# Nanobody recognition of a bacterial translation initiation factor

The target, a bacterial translation initiation factor or one domain of it: MAKSKRTGGLVYSTGRVEPTLEEETAPVPSGNMEAVLRIEKKGRRGKTVTVVEIHGVNPEHAKNLGKKLKNACGVGGTTKGTVVELQGDQRVRARELLVKEGLVIKGG

The starting binder, a 124-residue nanobody: QVQLQQSGGGLVQAGGSLRLSCAASGRIPDIVYTGWFRQAPGKEREFVGGIYLSMGFATYADSVRGRFTISRDDAKATVYLQMNSLKPEDTAVYYCATRLLIPSGGYLGHIDIWGQGTQVTVSS

Modelled complex:
């Protein structure tokens, strides 16, 4: 490995290395699917929903992930384009499933 | 200790094909993603393609779409990169990297590990 390698190459291969947050280094050493999680309130009653924005996929793949998310969380939800909405605050369960699927998670 | 052993590189004429292998060995945790990257002399490492193993789908950089295909053999813990219609600009050191699922402090996370690199040279 060249000594001028910045911070985007290795994360934990030999113990602690610089965190991936040190900056704008090489953006995609491990893949290009990401998910952003957030909470929204919907409708007149302000019902809580968990919104999962999935980047780096087409809508068909997002629909597949949305189905897995609904099943893992045990709730209803919809997938519109590459955005999945889940009933309630599902951030913990959703994060677990997305990590198991190999996605990088932001937000939450 | 997980290691990635790469093989399959070499010298090939333009228009030819090669298949690279990325085999995981050692104490193998759950592999959830394997990506392929390449670095030509004097250039930054770039993404080539990757596969998300649970969903079974792959994504590719535009420069290789339609020419390269990723497949896998789960029994051998191996991911392959089939490279067809090779061009001189595909000449590079090719690396595989895996994202491994690990439990940590009562939650799940990832670590990434890299293979040693394999030279691919495409002569014109």
């Amino acid at each position: 490995m060249a000594k001028s390698k910045r911070t985007g190459g290795l994360v934990y291969s030999t113990g602690r290395v610089e965190p991936t947050l040190e900056e704008e280094t090489a953006p995609v050493p491990s893949g290009n699917m990401e998910a952003v999680l957030r909470i929204e309130k919907k409708g007149r009653r302000g019902k809580t929903v968990t919104v999962v924005e999935i980047h780096g996929v087409n809508p068909e793949h997002a629909k597949n992930l949305g189905k897995k998310l609904k099943n893992a969380c045990g709730v209803g939800g919809t997938t519109k384009g590459t955005v999945v909405e889940l009933q309630g605050d599902q951030r913990v369960r959703a994060r677990e499933l997305l990590v198991k699927e190999g996605l990088v998670i932001k937000g939450g | 200790q997980v290691q990635l052993q790469q093989s399959g590189g070499g010298l090939v004429q333009a228009g030819g094909s090669l298949r690279l292998s990325c085999a995981a060995s050692g104490r193998i945790p759950d592999i959830v993603y394997t990506g392929w990257f390449r670095q030509a002399p004097g250039k930054e490492r770039e993404f080539v393609g990757g596969i998300y193993l649970s969903m079974g789908f792959a994504t590719y950089a535009d420069s290789v779409r339609g020419r390269f295909t990723i497949s896998r053999d789960d029994a051998k813990a191996t991911v392959y990169l089939q490279m067809n219609s090779l061009k001189p600009e595909d000449t590079a050191v090719y690396y595989c990297a895996t994202r491994l699922l690990i439990p940590s402090g009562g939650y799940l996370g990832h670590i990434d590990i890299w293979g040693q690199g394999t030279q691919v040279t495409v002569s014109s």

The site joined target loop residues P29, M33, V57 and G102 to helical residues including H61, L65, V99 and K100. The nanobody's CDR2 loop covered the surface around target M33, while CDR3 lay along target V99 to G102. Numbering is sequential along each chain, not by antibody convention. Nothing was measured in a laboratory: every structure and effect was a computational prediction.

## 1. P103R and D112E

Neither of these CDR3 residues had held a steady target contact. Together the substitutions were predicted to improve binding, and the variant became the current lead. In a shifted pose, R103 formed a salt bridge with target E96 while E112 stayed free. Charge pairing may explain the gain, although neither change was tested alone.

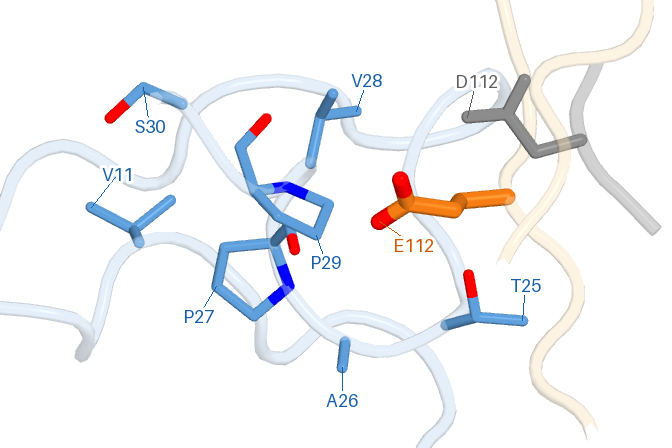
D112E near target T25 to S30, with the old side chain gray, the new one orange and target residues blue. In every panel, a dashed line is a polar contact in that particular model; the discussion ignores those that don't recur across predictions.

## 2. V32I and L101V

V32 in CDR1 had touched target K100 and G102, and L101 in CDR3 target V99 and K100. Predicted affinity fell, so the lead stood. The pose moved and both positions lost target K100, suggesting a poorer fit to which either substitution could have contributed.

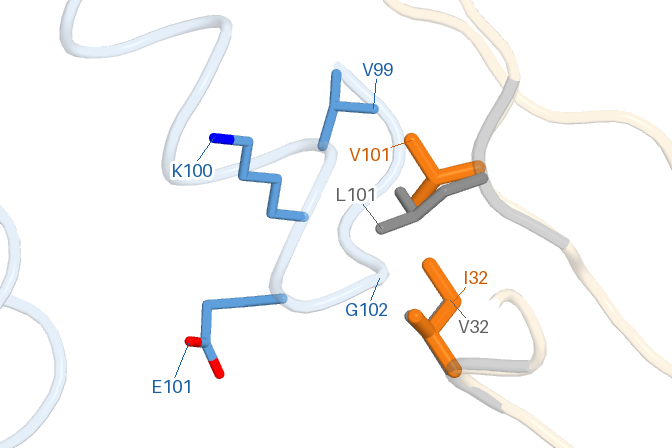
V32I and L101V beside target V99 to G102.

## 3. L108N

L108 in CDR3 had rested against target V99 and K100, its backbone hydrogen-bonded to target R95. The substitution was predicted to impair binding and was dropped. N108 exchanged those contacts for a hydrogen bond to target E96, probably poor compensation for leucine's nonpolar packing.

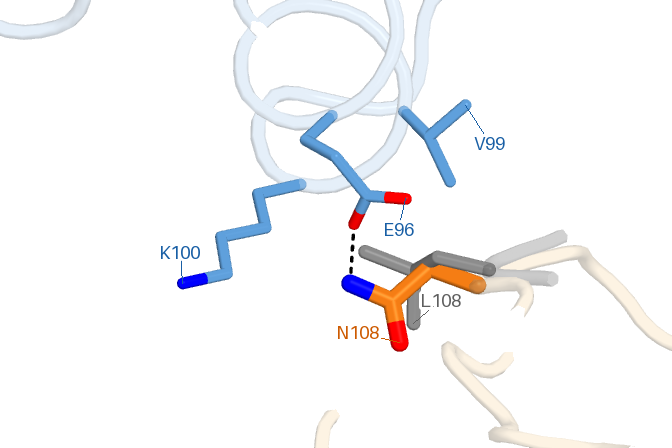
L108N with target E96, V99 and K100.

## 4. S54R and I111E

S54 in CDR2 had hydrogen-bonded to target E101, while I111 in CDR3 had no regular partner. Predicted affinity rose, and both substitutions were carried forward. The binder resettled with R54 against target K100 and E111 unengaged, contacts that offered no clear explanation.

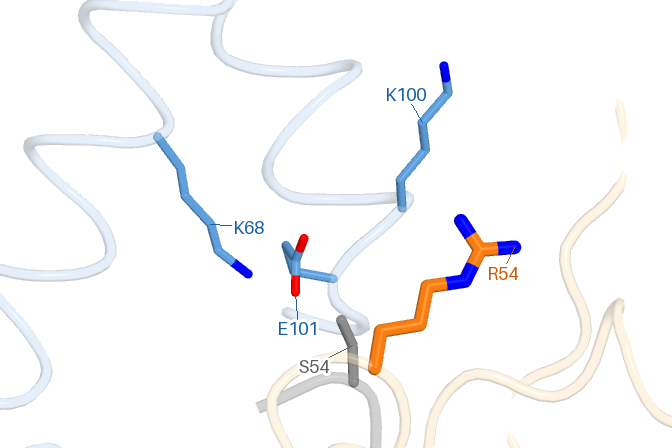
S54R near target K68, K100 and E101.

## 5. L101I

Binder L101 had contacted target V99 and K100. Its isomer left predicted binding about the same and was not adopted. I101 kept only target K100, which binder V32 now also reached, perhaps offsetting the loss.

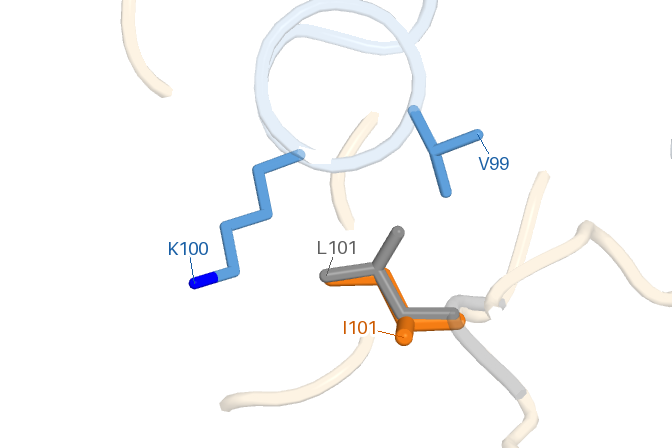
L101I beside target V99 and K100.

## 6. I28T

I28 in CDR1 had made no lasting target contact. Predicted affinity held level, and the lead was retained. Threonine was likewise unengaged, consistent with a position outside the interface.

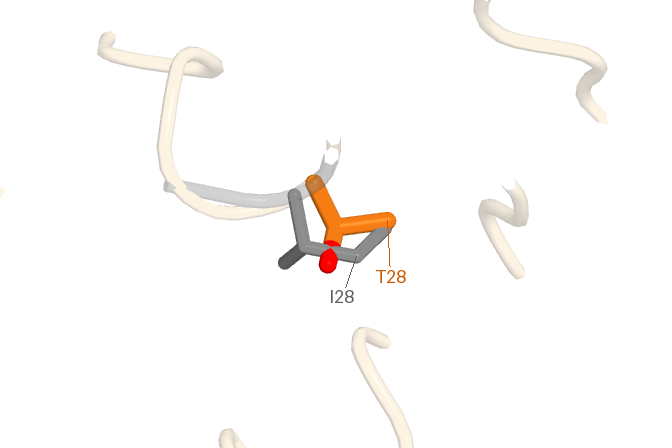
I28T, with no target residue near enough to draw.

## 7. R54W, F57K and L108V

In CDR2, R54 had touched target K100, and F57 target M33 and H61. Binder L108 had engaged target R95, V99 and K100. The combination was predicted to diminish binding greatly and was discarded. The binder could not be placed reliably, leaving new contacts unknown. Putting a charge where an aromatic ring had covered methionine was one plausible cause among the changes.

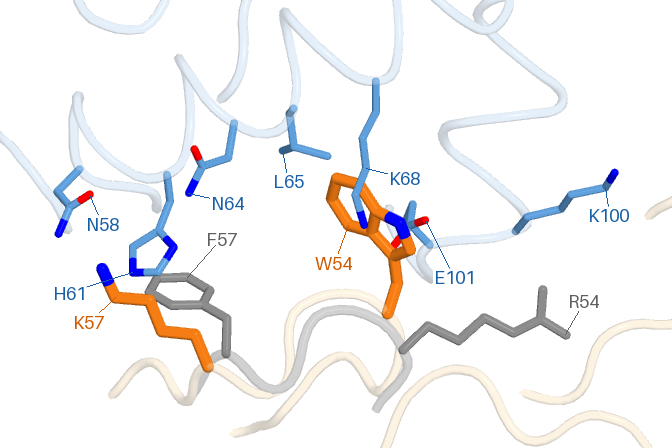
R54W and F57K overlaid on the earlier pose, near target H61, L65, K68 and K100.

## 8. V32N

Binder V32 had lain against target G102. Predicted affinity fell, and valine stayed. The asparagine hydrogen-bonded to the backbone of target V99 and K100, and in the altered pose binder R54 formed a salt bridge with target E101. These gains apparently did not repay the lost packing and the cost of removing water from an amide.

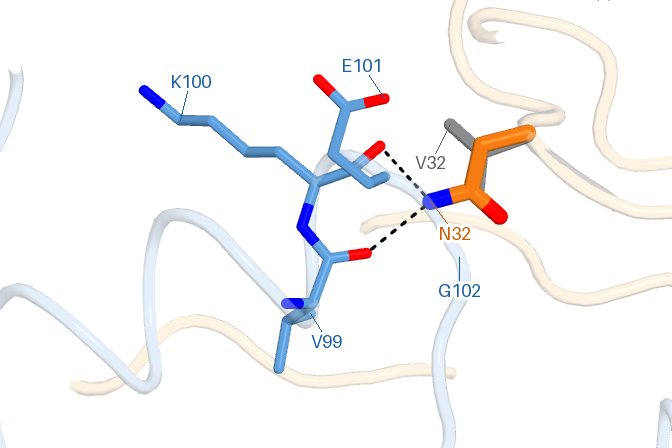
V32N alongside target V99 to G102.

## 9. R99S

R99 in CDR3 had hydrogen-bonded to target N32 and the backbone of target G102. Predicted binding was essentially unchanged, so arginine remained. Serine kept the bond to target N32, while binder Y33 and F37 gained contacts with target N32 and G31 respectively, possibly compensating for its shorter reach.

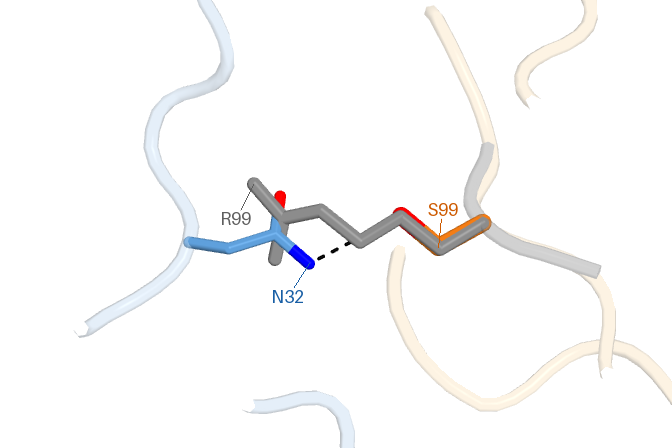
R99S with target N32.

## 10. M55N and R99Y

M55 in CDR2 had nestled against target M33, L65 and E101, while binder R99 had bonded to target N32 and G102. Predicted affinity fell steeply, and the lead stood. No dependable pose emerged. A polar amide may have suited the largely hydrophobic patch poorly, but the bulky tyrosine could also have been responsible.

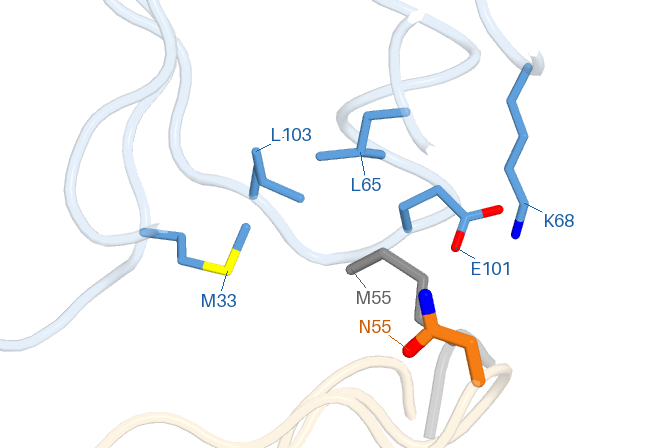
M55N overlaid on the earlier pose, among target M33, L65, K68, E101 and L103.

## 11. F57Y

Binder F57 had covered target M33 and H61. Adding a hydroxyl made no appreciable difference to predicted affinity, and phenylalanine was kept. Tyrosine touched the same residues, suggesting that the shared ring was what mattered.

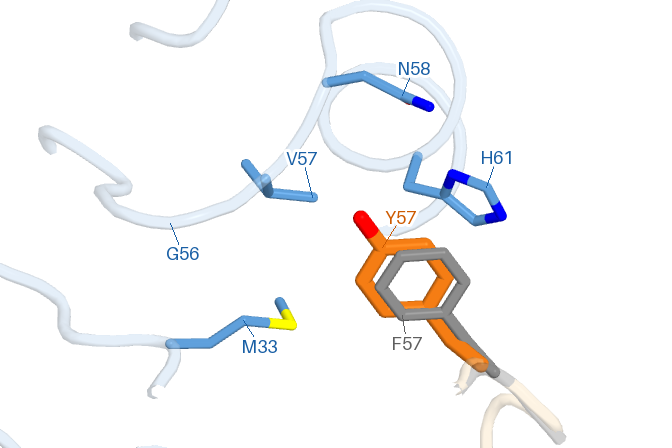
F57Y near target M33, G56 to N58 and H61.

## 12. G109I

G109 in CDR3 had only grazed target V99. The variant was predicted to bind about as well as the current lead and did not replace it. I109 reached target L10 and binder Y52 hydrogen-bonded to target N32, apparently without net benefit.

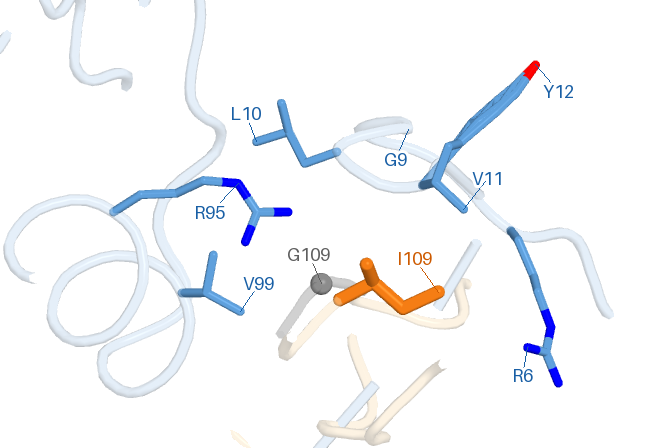
G109I near target L10, R95 and V99.

## 13. Y52L

Y52 in CDR2 had contacted target M33, G102 and L103 and hydrogen-bonded to the M33 backbone. Leucine was predicted to boost binding and entered the lead. It preserved the packing without the hydrogen bond. As the pose adjusted, binder Y33 met target M33 and binder R99 bonded to the backbone of target N32 and M33, although binder R103 lost its salt bridge. The smaller side chain may have let its neighbors settle closer.

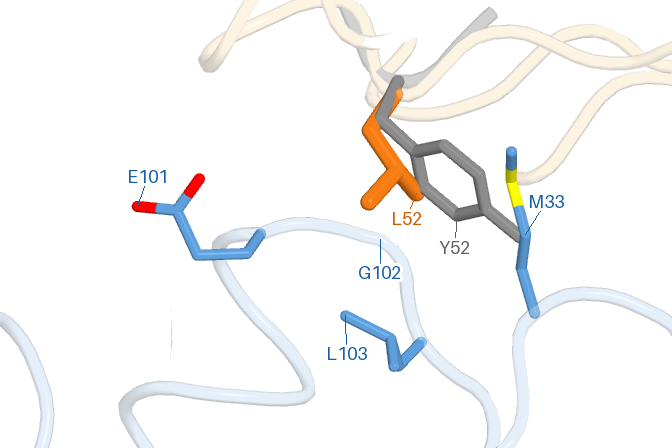
Y52L with target M33 and E101 to L103.

## 14. M55L

In the current lead, binder M55 touched target L65, K68 and E101. Predicted affinity scarcely moved, and methionine stayed. Leucine held the same partners through a shift in pose, implying that either hydrophobic side chain could serve.

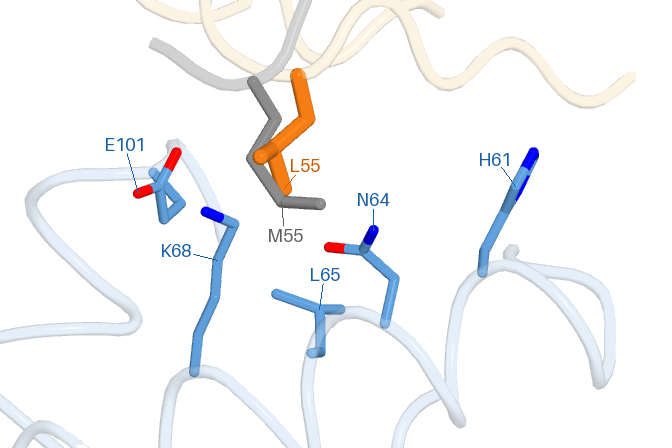
M55L beside target L65, K68 and E101.

## 15. A58N, Y107N and E112G

A58 in CDR2 had brushed target M33 and H61, while Y107 and E112 in CDR3 lacked stable contacts. The substitutions were predicted to improve binding, and all were kept. Neither asparagine engaged the target, and G112 only skimmed target T25 and V28. In the new pose, however, binder R99 met target V28 and framework W114 met target P29. Removing glutamate may have made room for this loop, though its effect was not isolated.

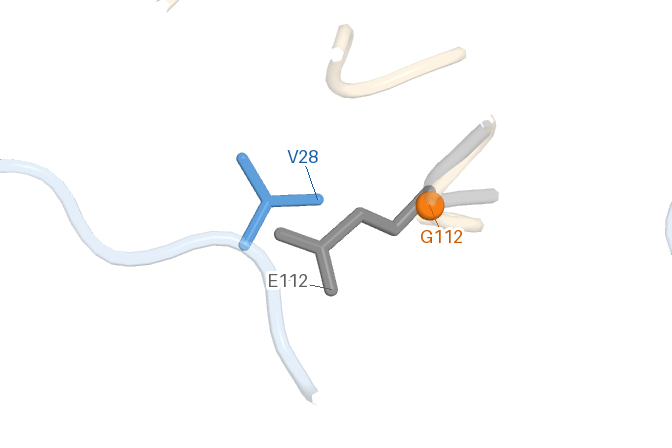
E112G near target V28.

## 16. V32S and G112H

Binder V32 had sat against target G102, with binder G112 at the fringe of target T25 and V28. This pair was predicted to impair binding and was set aside. Serine made only glancing contact with target V99 to G102, as did histidine with target V104. Binder R99 lost target V28, and binder R54 approached the similarly charged target K100. Looser packing and repulsion may both have contributed.

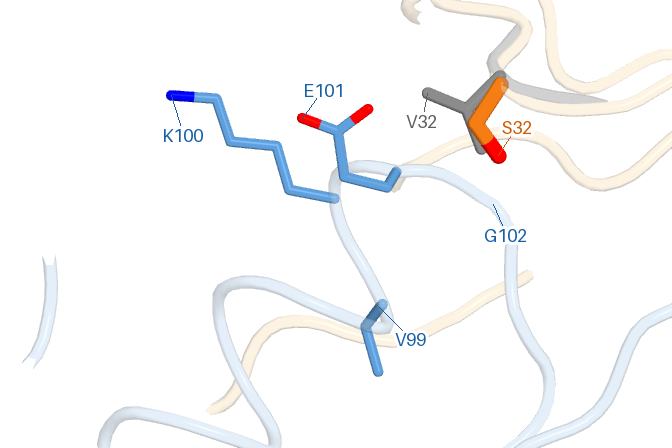
V32S facing target V99 to G102.

## 17. F57V and R99N

Binder F57 had spanned target M33, G56 to N58 and H61. Binder R99 had hydrogen-bonded to target V28, S30 and G102 and touched target V104. Predicted affinity fell sharply, leaving the lead in place. The valine hardly reached target H61, the asparagine had no steady partner, and binder M55 and W114 lost target L65 and P29 respectively. Shortening both side chains probably loosened the wider interface.

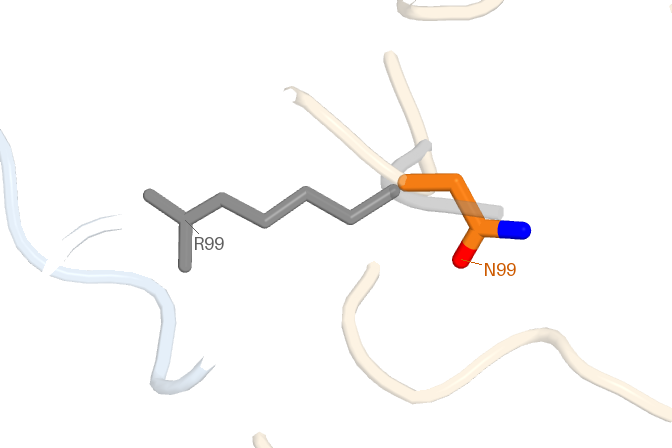
R99N, with no target residue close enough to show.

## 18. R27L and G109V

R27 in CDR1 had no persistent contact, and binder G109 had lightly touched target V99. Predicted binding remained comparable, and neither substitution was adopted. Both positions stayed peripheral, which probably explained their tolerance, although binder R54 and L108 gained contacts with target K100 and E96 respectively.

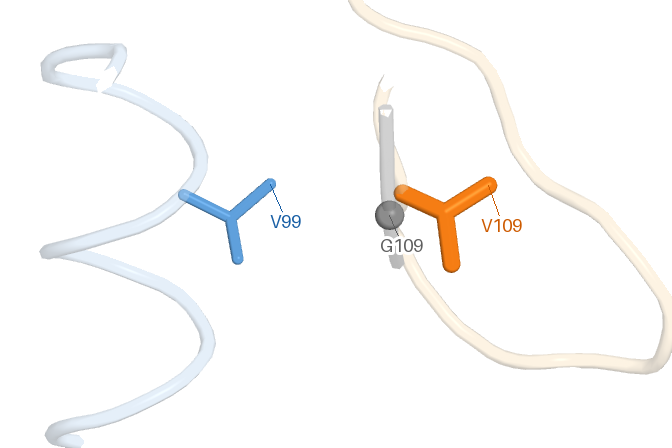
G109V beside target V99.

## The final design and what the target favors

Variant 15 was the best overall, with predicted binding far better than at the start. It carried Y52L, S54R, A58N, P103R, Y107N, I111E and D112G, the last by way of glutamate.

Its sequence: QVQLQQSGGGLVQAGGSLRLSCAASGRIPDIVYTGWFRQAPGKEREFVGGILLRMGFNTYADSVRGRFTISRDDAKATVYLQMNSLKPEDTAVYYCATRLLIRSGGNLGHEGIWGQGTQVTVSS

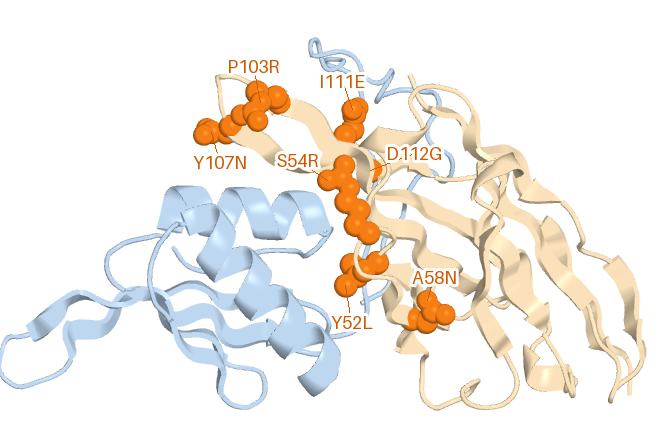
The final complex, with the target pale blue, the binder pale orange and side chains that differ from the start as orange spheres.

The predictions favored a hydrophobic CDR2 face over target M33, H61, L65 and L103: leucine rather than tyrosine at binder position 52, methionine or leucine at 55, and an aromatic ring at 57. Along target V99 to G102, they favored valine at binder position 32, leucine or isoleucine at 101 and leucine at 108, with the unvaried H110 hydrogen-bonding to the target backbone.

Binder Y33, F37, F47 and W114, also unvaried, supplied aromatic contacts to the target loop from V28 to G31, where a nearby glycine at binder position 112 may have left useful room. Binder R99 linked that loop to target G102, although serine had sufficed in an earlier pose.

The predictions argued against asparagine at binder positions 32 and 108, even when it added hydrogen bonds. Polar residues at 55 and small or charged ones at 57 also looked best avoided, though that evidence came only from combined substitutions.